The target was a Nudix hydrolase domain-containing protein.

Target sequence: MRWRTGRQKPTAGRRPRQAARTVVLSPEGEVFLFRSDNSEIGVHWSAPGGGLEPGESPIEGALRELHEETGWTDLRPGPLLCTWEHDFTWHGTPVRQHEHIFLTHGPRREPGDVAAVHRVDGILGWRWWTSAELAAPDVAPLWPPNLADLLAAVRAAAPDPIEPVQLGYVPNRAPSEGA

Starting nanobody, numbered sequentially along the chain: QVQLVESGGGLVQAGGSLRLSCAASGLPVLVSSPAWFRRAPGKEREFVAAITGLNGNTYYADSVKGRFTISRDHAKNTVSLQMNSLRPEDTAVYYCAANSNAALEFVDDEDEYNFWGQGTRVTVSA

Computed backbone of the complex, before any changes:
Amino acid sequence: MRWRTGRQKPTAGRRPRQAARTVVLSPEGEVFLFRSDNSEIGVHWSAPGGGLEPGESPIEGALRELHEETGWTDLRPGPLLCTWEHDFTWHGTPVRQHEHIFLTHGPRREPGDVAAVHRVDGILGWRWWTSAELAAPDVAPLWPPNLADLLAAVRAAAPDPIEPVQLGYVPNRAPSEGA
Amino acid sequence: QVQLVESGGGLVQAGGSLRLSCAASGLPVLVSSPAWFRRAPGKEREFVAAITGLNGNTYYADSVKGRFTISRDHAKNTVSLQMNSLRPEDTAVYYCAANSNAALEFVDDEDEYNFWGQGTRVTVSA
């Protein structure tokens, strides 16, 4: 008899959406994240990124979003860090979003002149997070929730990349648990 | 590059215990799917135990349930197999295996695993 793990949550009522993101690490191991507030899941923090345009590959979408949302045109997505799926409501539409998350390194700095893009994208703020803040027991909701564990593996493997991790479906946390 | 290195094998009398360890590099054991397989002399490689990455659920072959325990250590990035009440039929080369997919559908299927260690020999004497 073959053993089966649990199956992913059914997608009933969710439209598929493809997205890509780039985690930017500083030389000190801090990560750059945006704060957003979603109507279904509440406040959360995510790396620069968003939905793919028609015909874009994940790395092309990650590159475009990185440049648009930060203005850091000197950076490019590096190796794939992970994939994951999660559910939320995007502009009134329930979606199951599949994310490709890439990794790159860059200096600790502020975003450029991108305020208009942030208003359109609903980005409410940004900051650099330390590894200790990401690992805190009561950390604000992150995309993905396992980000601290992934980045610890990156640090342990440096300068070599880690094998990309397929996290599968990971539910978002309840809104009352966020900051 | 993923590397898996087993240790802890050896000779033990029936009824004894051994603890196998698998050191992983290039792959985080807490968010991946590690497993142990074994190959007895003259036999096909068979599933022993697995632990899934996201929820930490454990799975055991019927022949080892209640005697073997799989566990993970985040700080050391290792997966271990505690083997108690050993029997001569547990004699085998034990292999650590892993997949970067945290939610494998068939944890007991060796074809689901794309990273393998070289193995560590366990001999259980009567």
């Amino acid at each position: 008899m073959r053993w089966r793990t649990g199956r992913q949550k059914p997608t009933a009522g969710r439209r598929p959406r493809q997205a890509a993101r780039t985690v930017v690490l500083s030389p000190e191991g801090e990560v750059f994240l945006f704060r957003s507030d979603n109507s279904e899941i509440g406040v959360h923090w995510s790396a620069p990124g968003g939905g793919l345009e028609p015909g874009e590959s994940p790395i092309e979408g990650a590159l475009r979003e990185l440049h648009e949302e930060t203005g850091w045109t000197d950076l490019r997505p590096g190796p794939l860090l992970c994939t994951w799926e999660h559910d939320f409501t995007w502009h009134g539409t329930p979606v199951r979003q599949h994310e490709h998350i890439f990794l790159t390194h860059g200096p600790r700095r502020e975003p450029g002149d991108v305020a208009a893009v942030h208003r359109v994208d609903g980005i409410l703020g940004w900051r650099w997070w330390t590894s200790a803040e990401l690992a805190a027991p009561d950390v604000a909701p992150l995309w993905p929730p396992n980000l601290a564990d992934l980045l610890a593996a990156v640090r342990a493997a440096a300068p070599d990349p880690i094998e990309p991790v397929q996290l599968g479906y990971v539910p978002n946390r309840a809104p009352s648990e966020g900051a | 590059q993923v590397q898996l290195v087993e240790s802890g094998g050896g000779l033990v009398q029936a009824g004894g215990s051994l603890r196998l360890s698998c050191a992983a590099s290039g792959l985080p054991v807490l968010v991946s799917s590690p497993a142990w397989f074994r190959r007895a002399p003259g036999k096909e490689r068979e599933f022993v135990a697995a632990i899934t990455g996201l929820n930490g659920n454990t799975y055991y072959a019927d022949s080892v349930k209640g005697r073997f325990t799989i566990s993970r250590d985040h700080a050391k990035n290792t997966v271990s197999l505690q083997m108690n009440s050993l029997r001569p039929e547990d004699t085998a080369v034990y292999y650590c295996a892993a997949n970067s997919n945290a939610a494998l559908e068939f944890v007991d299927d060796e074809d689901e695993y794309n990273f393998w260690g070289q193995g560590t020999r366990v001999t259980v004497s009567a």

All structures and binding outcomes described here were computed, and none rests on an experimental measurement.

## Trial 1: Asp108→Gln

Asp108, in the binder's CDR3, lay against target Trp3 and was replaced by glutamine. The variant's predicted affinity was lower than that of the parent, the best design so far. It could not be placed reliably, but losing a negative charge near the target's arginine-rich N-terminus may have contributed.

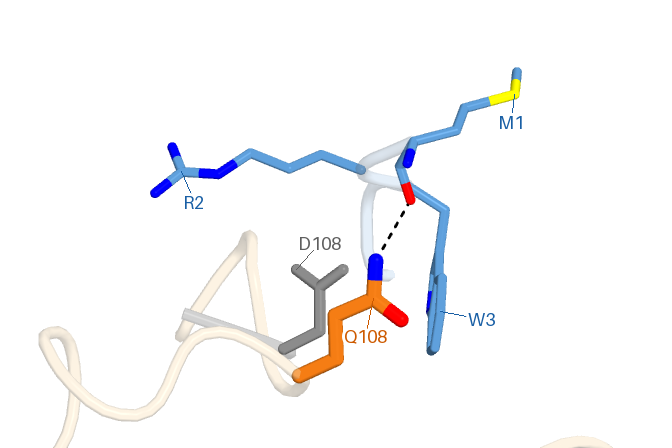
Asp108→Gln beside target Met1, Arg2 and Trp3, with the old side chain gray, the new one orange and target residues blue. In every panel, a dashed line is a polar contact in that particular model; a bond that most other predictions lack is treated as absent in the text.

## Trial 2: Phe115→Tyr

Phe115→Tyr added a hydroxyl to a CDR3 ring that rested on target Glu163. Given this mutation, the binder was expected to bind far worse. No dependable complex emerged; possibly the site lacked room or a hydrogen-bond partner for the hydroxyl.

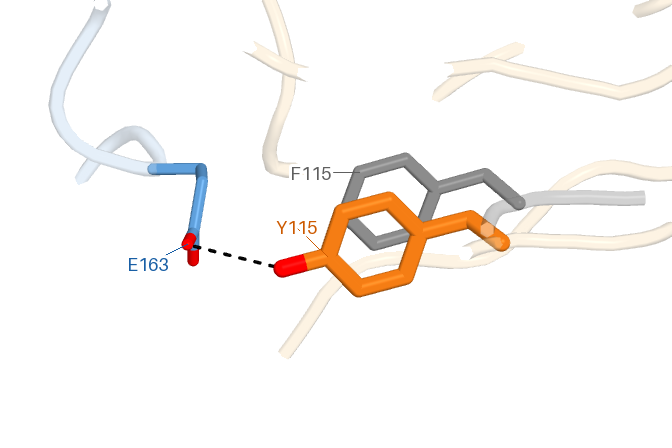
Phe115→Tyr beside target Glu163.

## Trial 3: Gly26→Tyr and Ala103→Asn

Gly26 in CDR1 shared a backbone hydrogen bond with target Glu163, while Ala103 in CDR3 only grazed target Thr5. Their replacement by tyrosine and asparagine was modelled as a large gain for binding, and the variant became the parent.

Tyr26 kept the backbone bond and added packing against target Ala157 and Asp160. Asn103 hydrogen-bonded to the backbone of target Leu167. Both larger residues seemed to reach previously unused surface, although their contributions could not be separated.

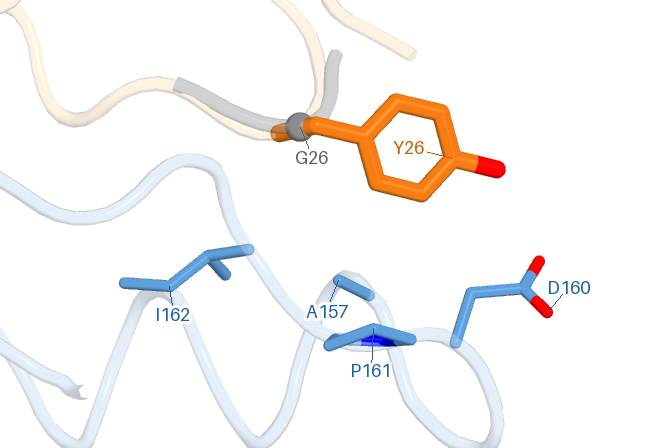
Gly26→Tyr with target Ala157, Asp160, Pro161 and Ile162.

## Trial 4: Glu105→Ala, Phe106→Ala and Phe115→Tyr

Two alanine mutations in CDR3 accompanied Phe115→Tyr. Glu105 had formed a salt bridge with target Arg4 and a backbone bond with Thr5, while Phe106 and Phe115 touched target Arg2 and Glu163, respectively. The combination was expected to weaken the complex greatly. Its binding geometry was uncertain. Removing a charge and a ring was plausibly costly, but Phe115→Tyr alone might have explained the decline.

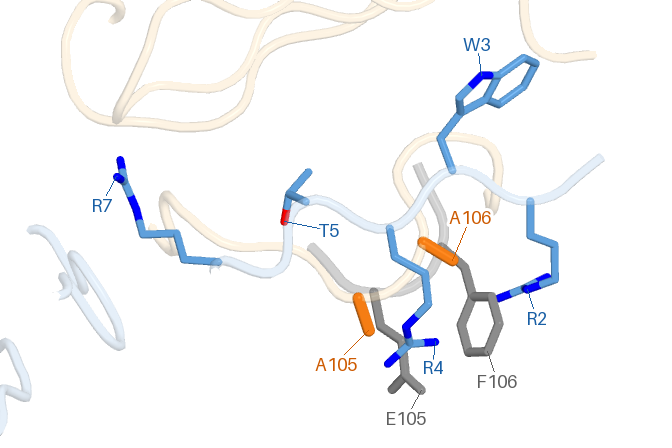
Glu105→Ala and Phe106→Ala with target Arg2 to Thr5 and Arg7.

## Trial 5: Tyr59→Gly and Asp109→Glu

Tyr59 in CDR2 lay against target Trp3 and Thr5, and Asp109 in CDR3 formed a salt bridge with target Arg2. Changing them to glycine and glutamate rendered the binder much less potent at binding in the prediction.

Neither new residue held a stable contact. Binder Leu30 gained packing against target Asp149, but CDR3 lost hydrogen bonds to target Leu167 and Thr5 and its salt bridge to Arg4. Removing the ring, lengthening the acid, or both apparently loosened the wider loop.

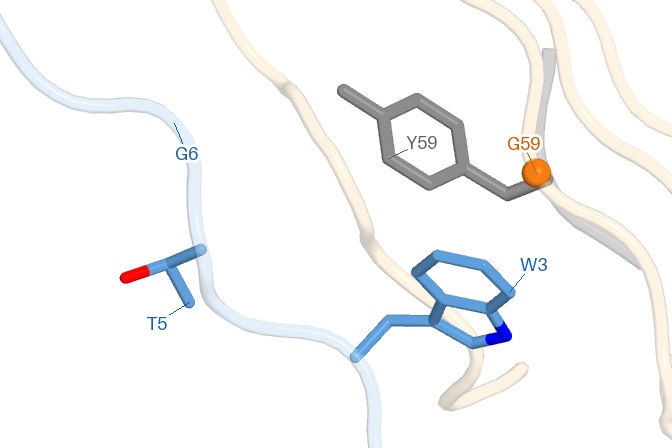
Tyr59→Gly with target Trp3, Thr5 and Gly6.

## Trial 6: Asn103→Ser and Leu104→Thr

Serine replaced Asn103, which bonded to the backbone of target Leu167, and threonine replaced Leu104, whose own backbone bonded to target Thr5. This CDR3 variant was computationally classed as strongly affinity-lowering. No trustworthy placement was obtained. Serine may have been too short to reach its partner, or β-branched threonine may have distorted the loop.

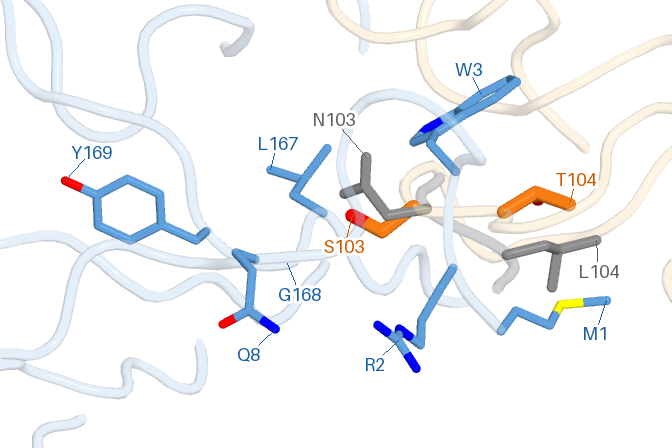
Asn103→Ser and Leu104→Thr with target Met1 to Trp3, Gln8 and Leu167 to Tyr169.

## Trial 7: Pro28→Glu

Pro28 in CDR1, which sat against target Ala153 and Val165, was changed to glutamate. Compared with the parent's, the computed affinity was far lower. The new contacts could not be established, but a charged side chain probably suited this nonpolar patch poorly, and the loop also gave up proline's rigidity.

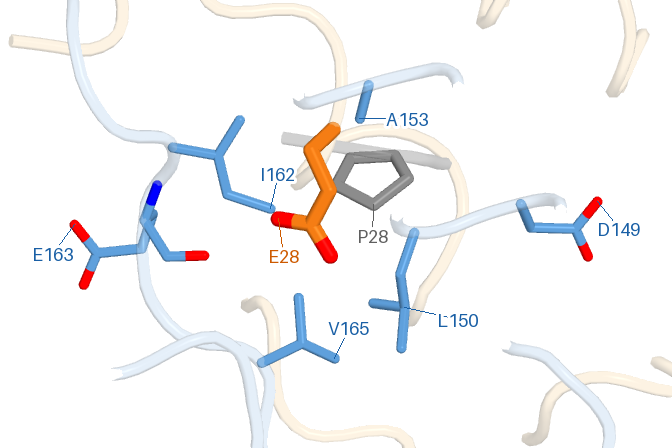
Pro28→Glu, superimposed on the parent's pose, with target residues including Ala153, Ile162 and Val165.

## Trial 8: Leu27→Ile and Tyr59→Arg

Leu27 in CDR1 touched target Glu163, and Tyr59 in CDR2 touched target Trp3 and Thr5. Given isoleucine and arginine at these positions, the binder was predicted to bind worse.

Neither replacement engaged the target consistently. Binder Asp109 also lost its hold on target Arg2, and Glu105 its backbone bond to target Thr5. As with glycine, the absence of a ring at position 59 may have left the target's N-terminus unsupported, though both trials included a second mutation.

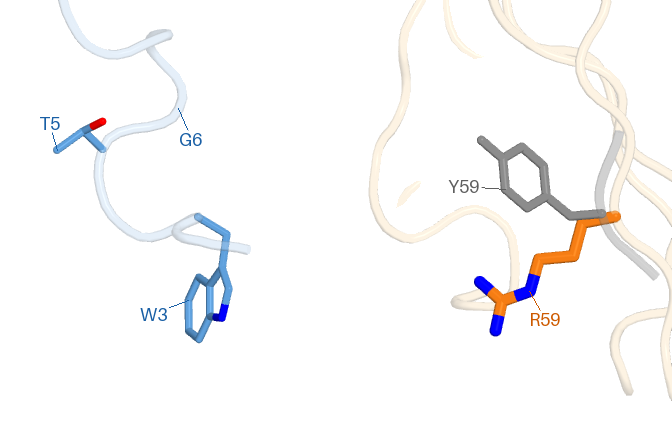
Tyr59→Arg with target Trp3, Thr5 and Gly6.

## Trial 9: Asn114→Lys

Asn114 in CDR3, which had no persistent contact with the target, was replaced by lysine. The mutation was a predicted gain for binding and was carried forward. Lys114 formed a salt bridge with target Glu163, and binder Leu30 gained contact with target Asp149. The long, positive side chain probably helped by pairing with an acid otherwise held by packing and a backbone bond.

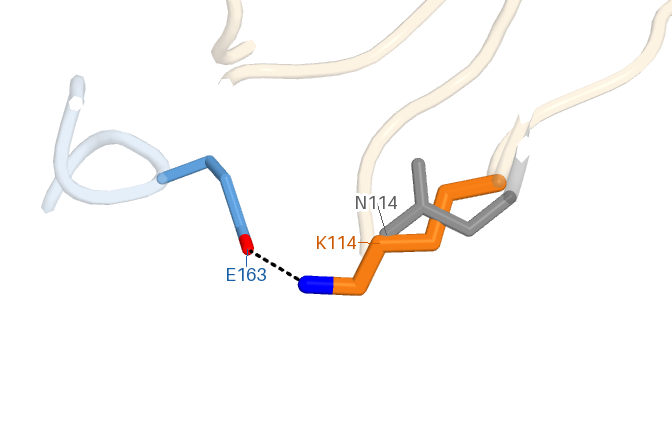
Asn114→Lys beside target Glu163.

## Trial 10: Pro28→Leu, Leu30→Val and Tyr59→Arg

Two CDR1 mutations were combined with Tyr59→Arg. In the parent, Pro28 met target Ala153, Ile162 and Val165, Leu30 met target Asp149, and Tyr59 met target Trp3 and Thr5. The set was expected to weaken the complex severely. The variant had no well-defined bound arrangement, and no single cause could be assigned, although the result echoed earlier losses involving positions 28 and 59.

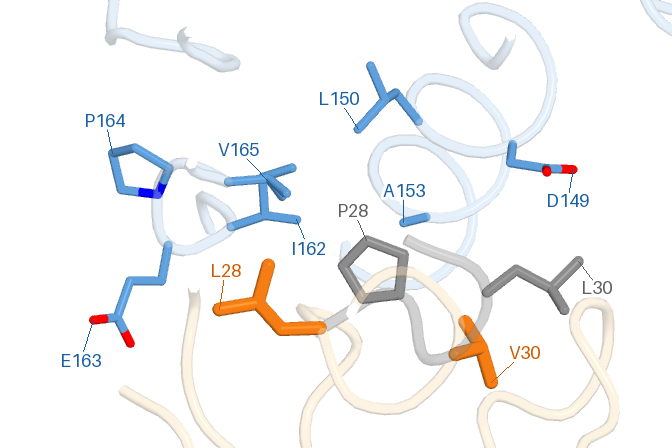
Pro28→Leu and Leu30→Val with target Asp149, Leu150, Ala153 and Ile162 to Val165.

## Trial 11: Leu104→Tyr

Leu104 in CDR3, bonded through its backbone to target Thr5, was changed to tyrosine. As modelled, this made the nanobody a far less potent binder.

Tyr104 kept the bond and added packing against Thr5. However, binder Ser100 and Asn103 lost their bonds to the backbone of target Pro164 and Leu167, and Asp109 lost its packing against target Arg2. The bulky ring seemed to gain a local contact by disturbing the rest of the loop.

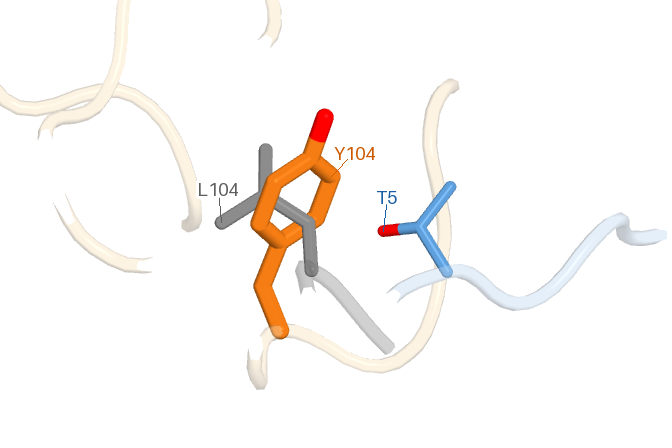
Leu104→Tyr beside target Thr5.

## Trial 12: Glu105→Asp

Glu105→Asp shortened the CDR3 acid that paired with target Arg4 and shared a backbone bond with Thr5. The prediction classed the variant as roughly affinity-preserving, and the parent was retained.

Asp105 formed salt bridges with target Arg4 and Arg7, while the backbone bond to Thr5 passed to binder Leu104. In CDR2, Leu54 shifted from target Val170 to Leu167. This basic stretch apparently accepted either acid.

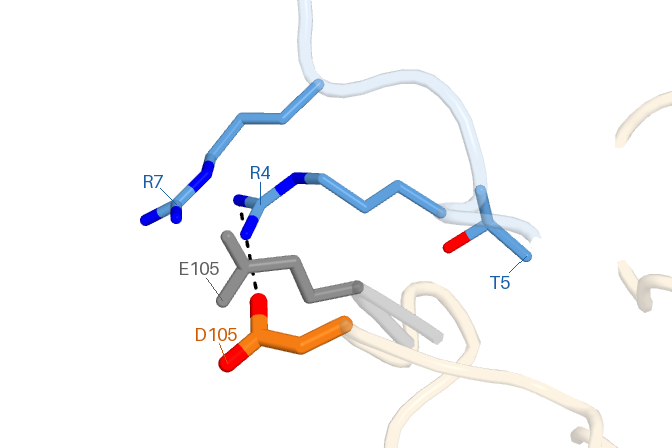
Glu105→Asp with target Arg4, Thr5 and Arg7.

## Trial 13: Asn103→Trp, Asp108→Phe and Phe115→Lys

Three CDR3 residues changed together. Asn103 had bonded to the backbone of target Leu167, Asp108 had touched target Arg2 and Trp3 and bonded to their backbone, and Phe115 had rested on target Glu163. Predicted affinity fell far below the parent's. No reliable structure was available to explain this, though crowding by the new rings or loss of the original contacts could have contributed.

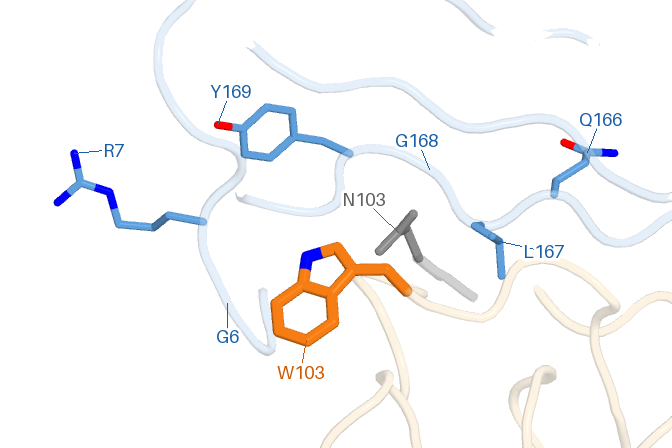
Asn103→Trp with target Gly6, Arg7 and Gln166 to Tyr169.

## Trial 14: Asn103→His

Histidine replaced Asn103, the CDR3 partner of the target's Leu167 backbone. With this mutation the binder was expected to bind about as well as before, and the parent stayed unchanged. His103 preserved the bond, which probably explained the tolerance. It also touched and hydrogen-bonded to target Gln8, a gain perhaps offset by binder Leu30 losing contact with target Asp149.

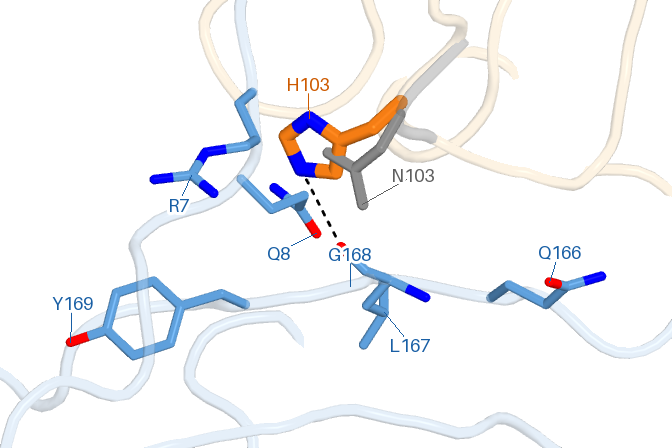
Asn103→His with target Arg7, Gln8 and Gln166 to Tyr169.

## Trial 15: Val31→Phe, Asn101→His and Val107→Pro

These mutations spanned two loops. Val31 in CDR1 lay against target Asn146, Val165 and Leu167. In CDR3, Asn101 touched target Gln166, while Val107 touched target Trp3 and Thr5 and shared a backbone bond with Trp3. Together, the changes were a computed gain for binding and were kept.

Phe31 retained valine's contacts and extended to target Asp149 and Leu150, and His101 added a hydrogen bond to Gln166. Pro107, lacking an amide hydrogen, lost the backbone bond and touched only Thr5. Fuller packing, the new bond or a stiffer loop might each have helped, but none was tested alone.

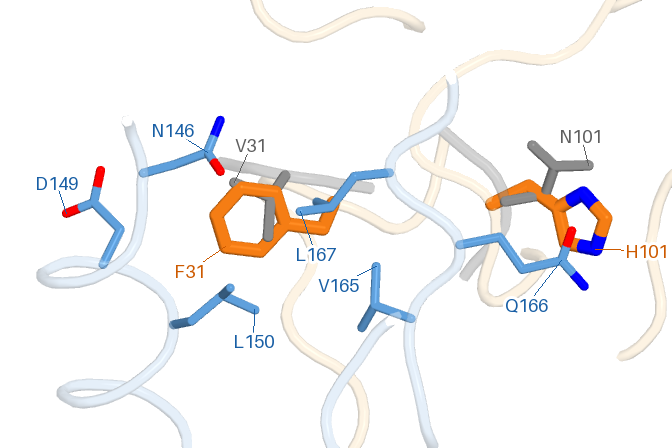
Val31→Phe and Asn101→His with target Asn146, Asp149, Leu150 and Val165 to Leu167.

## The best design and the target's preferences

The best design carried Gly26→Tyr, Val31→Phe, Asn101→His, Ala103→Asn, Val107→Pro and Asn114→Lys. It was predicted to bind far better than the starting nanobody, with a confidently modelled interface.

Its sequence was: QVQLVESGGGLVQAGGSLRLSCAASYLPVLFSSPAWFRRAPGKEREFVAAITGLNGNTYYADSVKGRFTISRDHAKNTVSLQMNSLRPEDTAVYYCAANSHANLEFPDDEDEYKFWGQGTRVTVSA

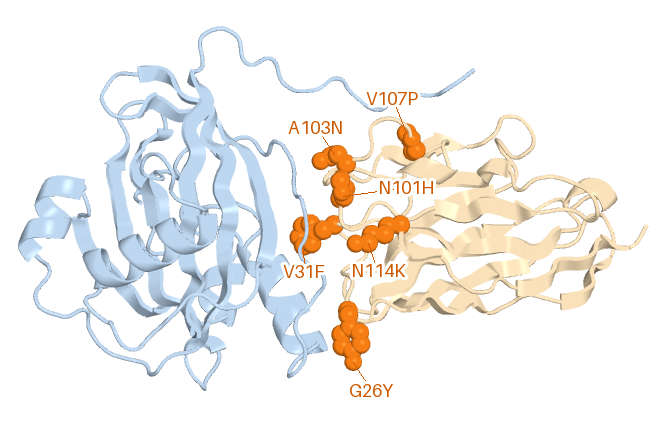
The final complex, with the target pale blue, the binder pale orange and side chains differing from the start as orange spheres.

Against the target's helix around Ala153 and the following loop, the predictions favored aromatic residues at binder positions 26 and 31, with proline at 28. Target Glu163 was best served by a positive charge at 114 beside Phe115. Binder Ser100 and Ala102 held the backbone of target Gln166, supported by hydrogen-bonding side chains: histidine at 101 and asparagine or histidine at 103. Of the adopted mutations, only Asn114→Lys was assessed alone.

At the target's basic N-terminus, the predictions favored either acid at binder position 105, aspartate at 108 and 109, and packing from Tyr59, Phe106 and Pro107. They argued against glutamate at 28, tyrosine at 104 or 115 and glutamine at 108, and, less directly, against removing the ring at 59. Overall, they favored added contacts that left CDR3 attached to both the N-terminal and C-terminal segments of the target.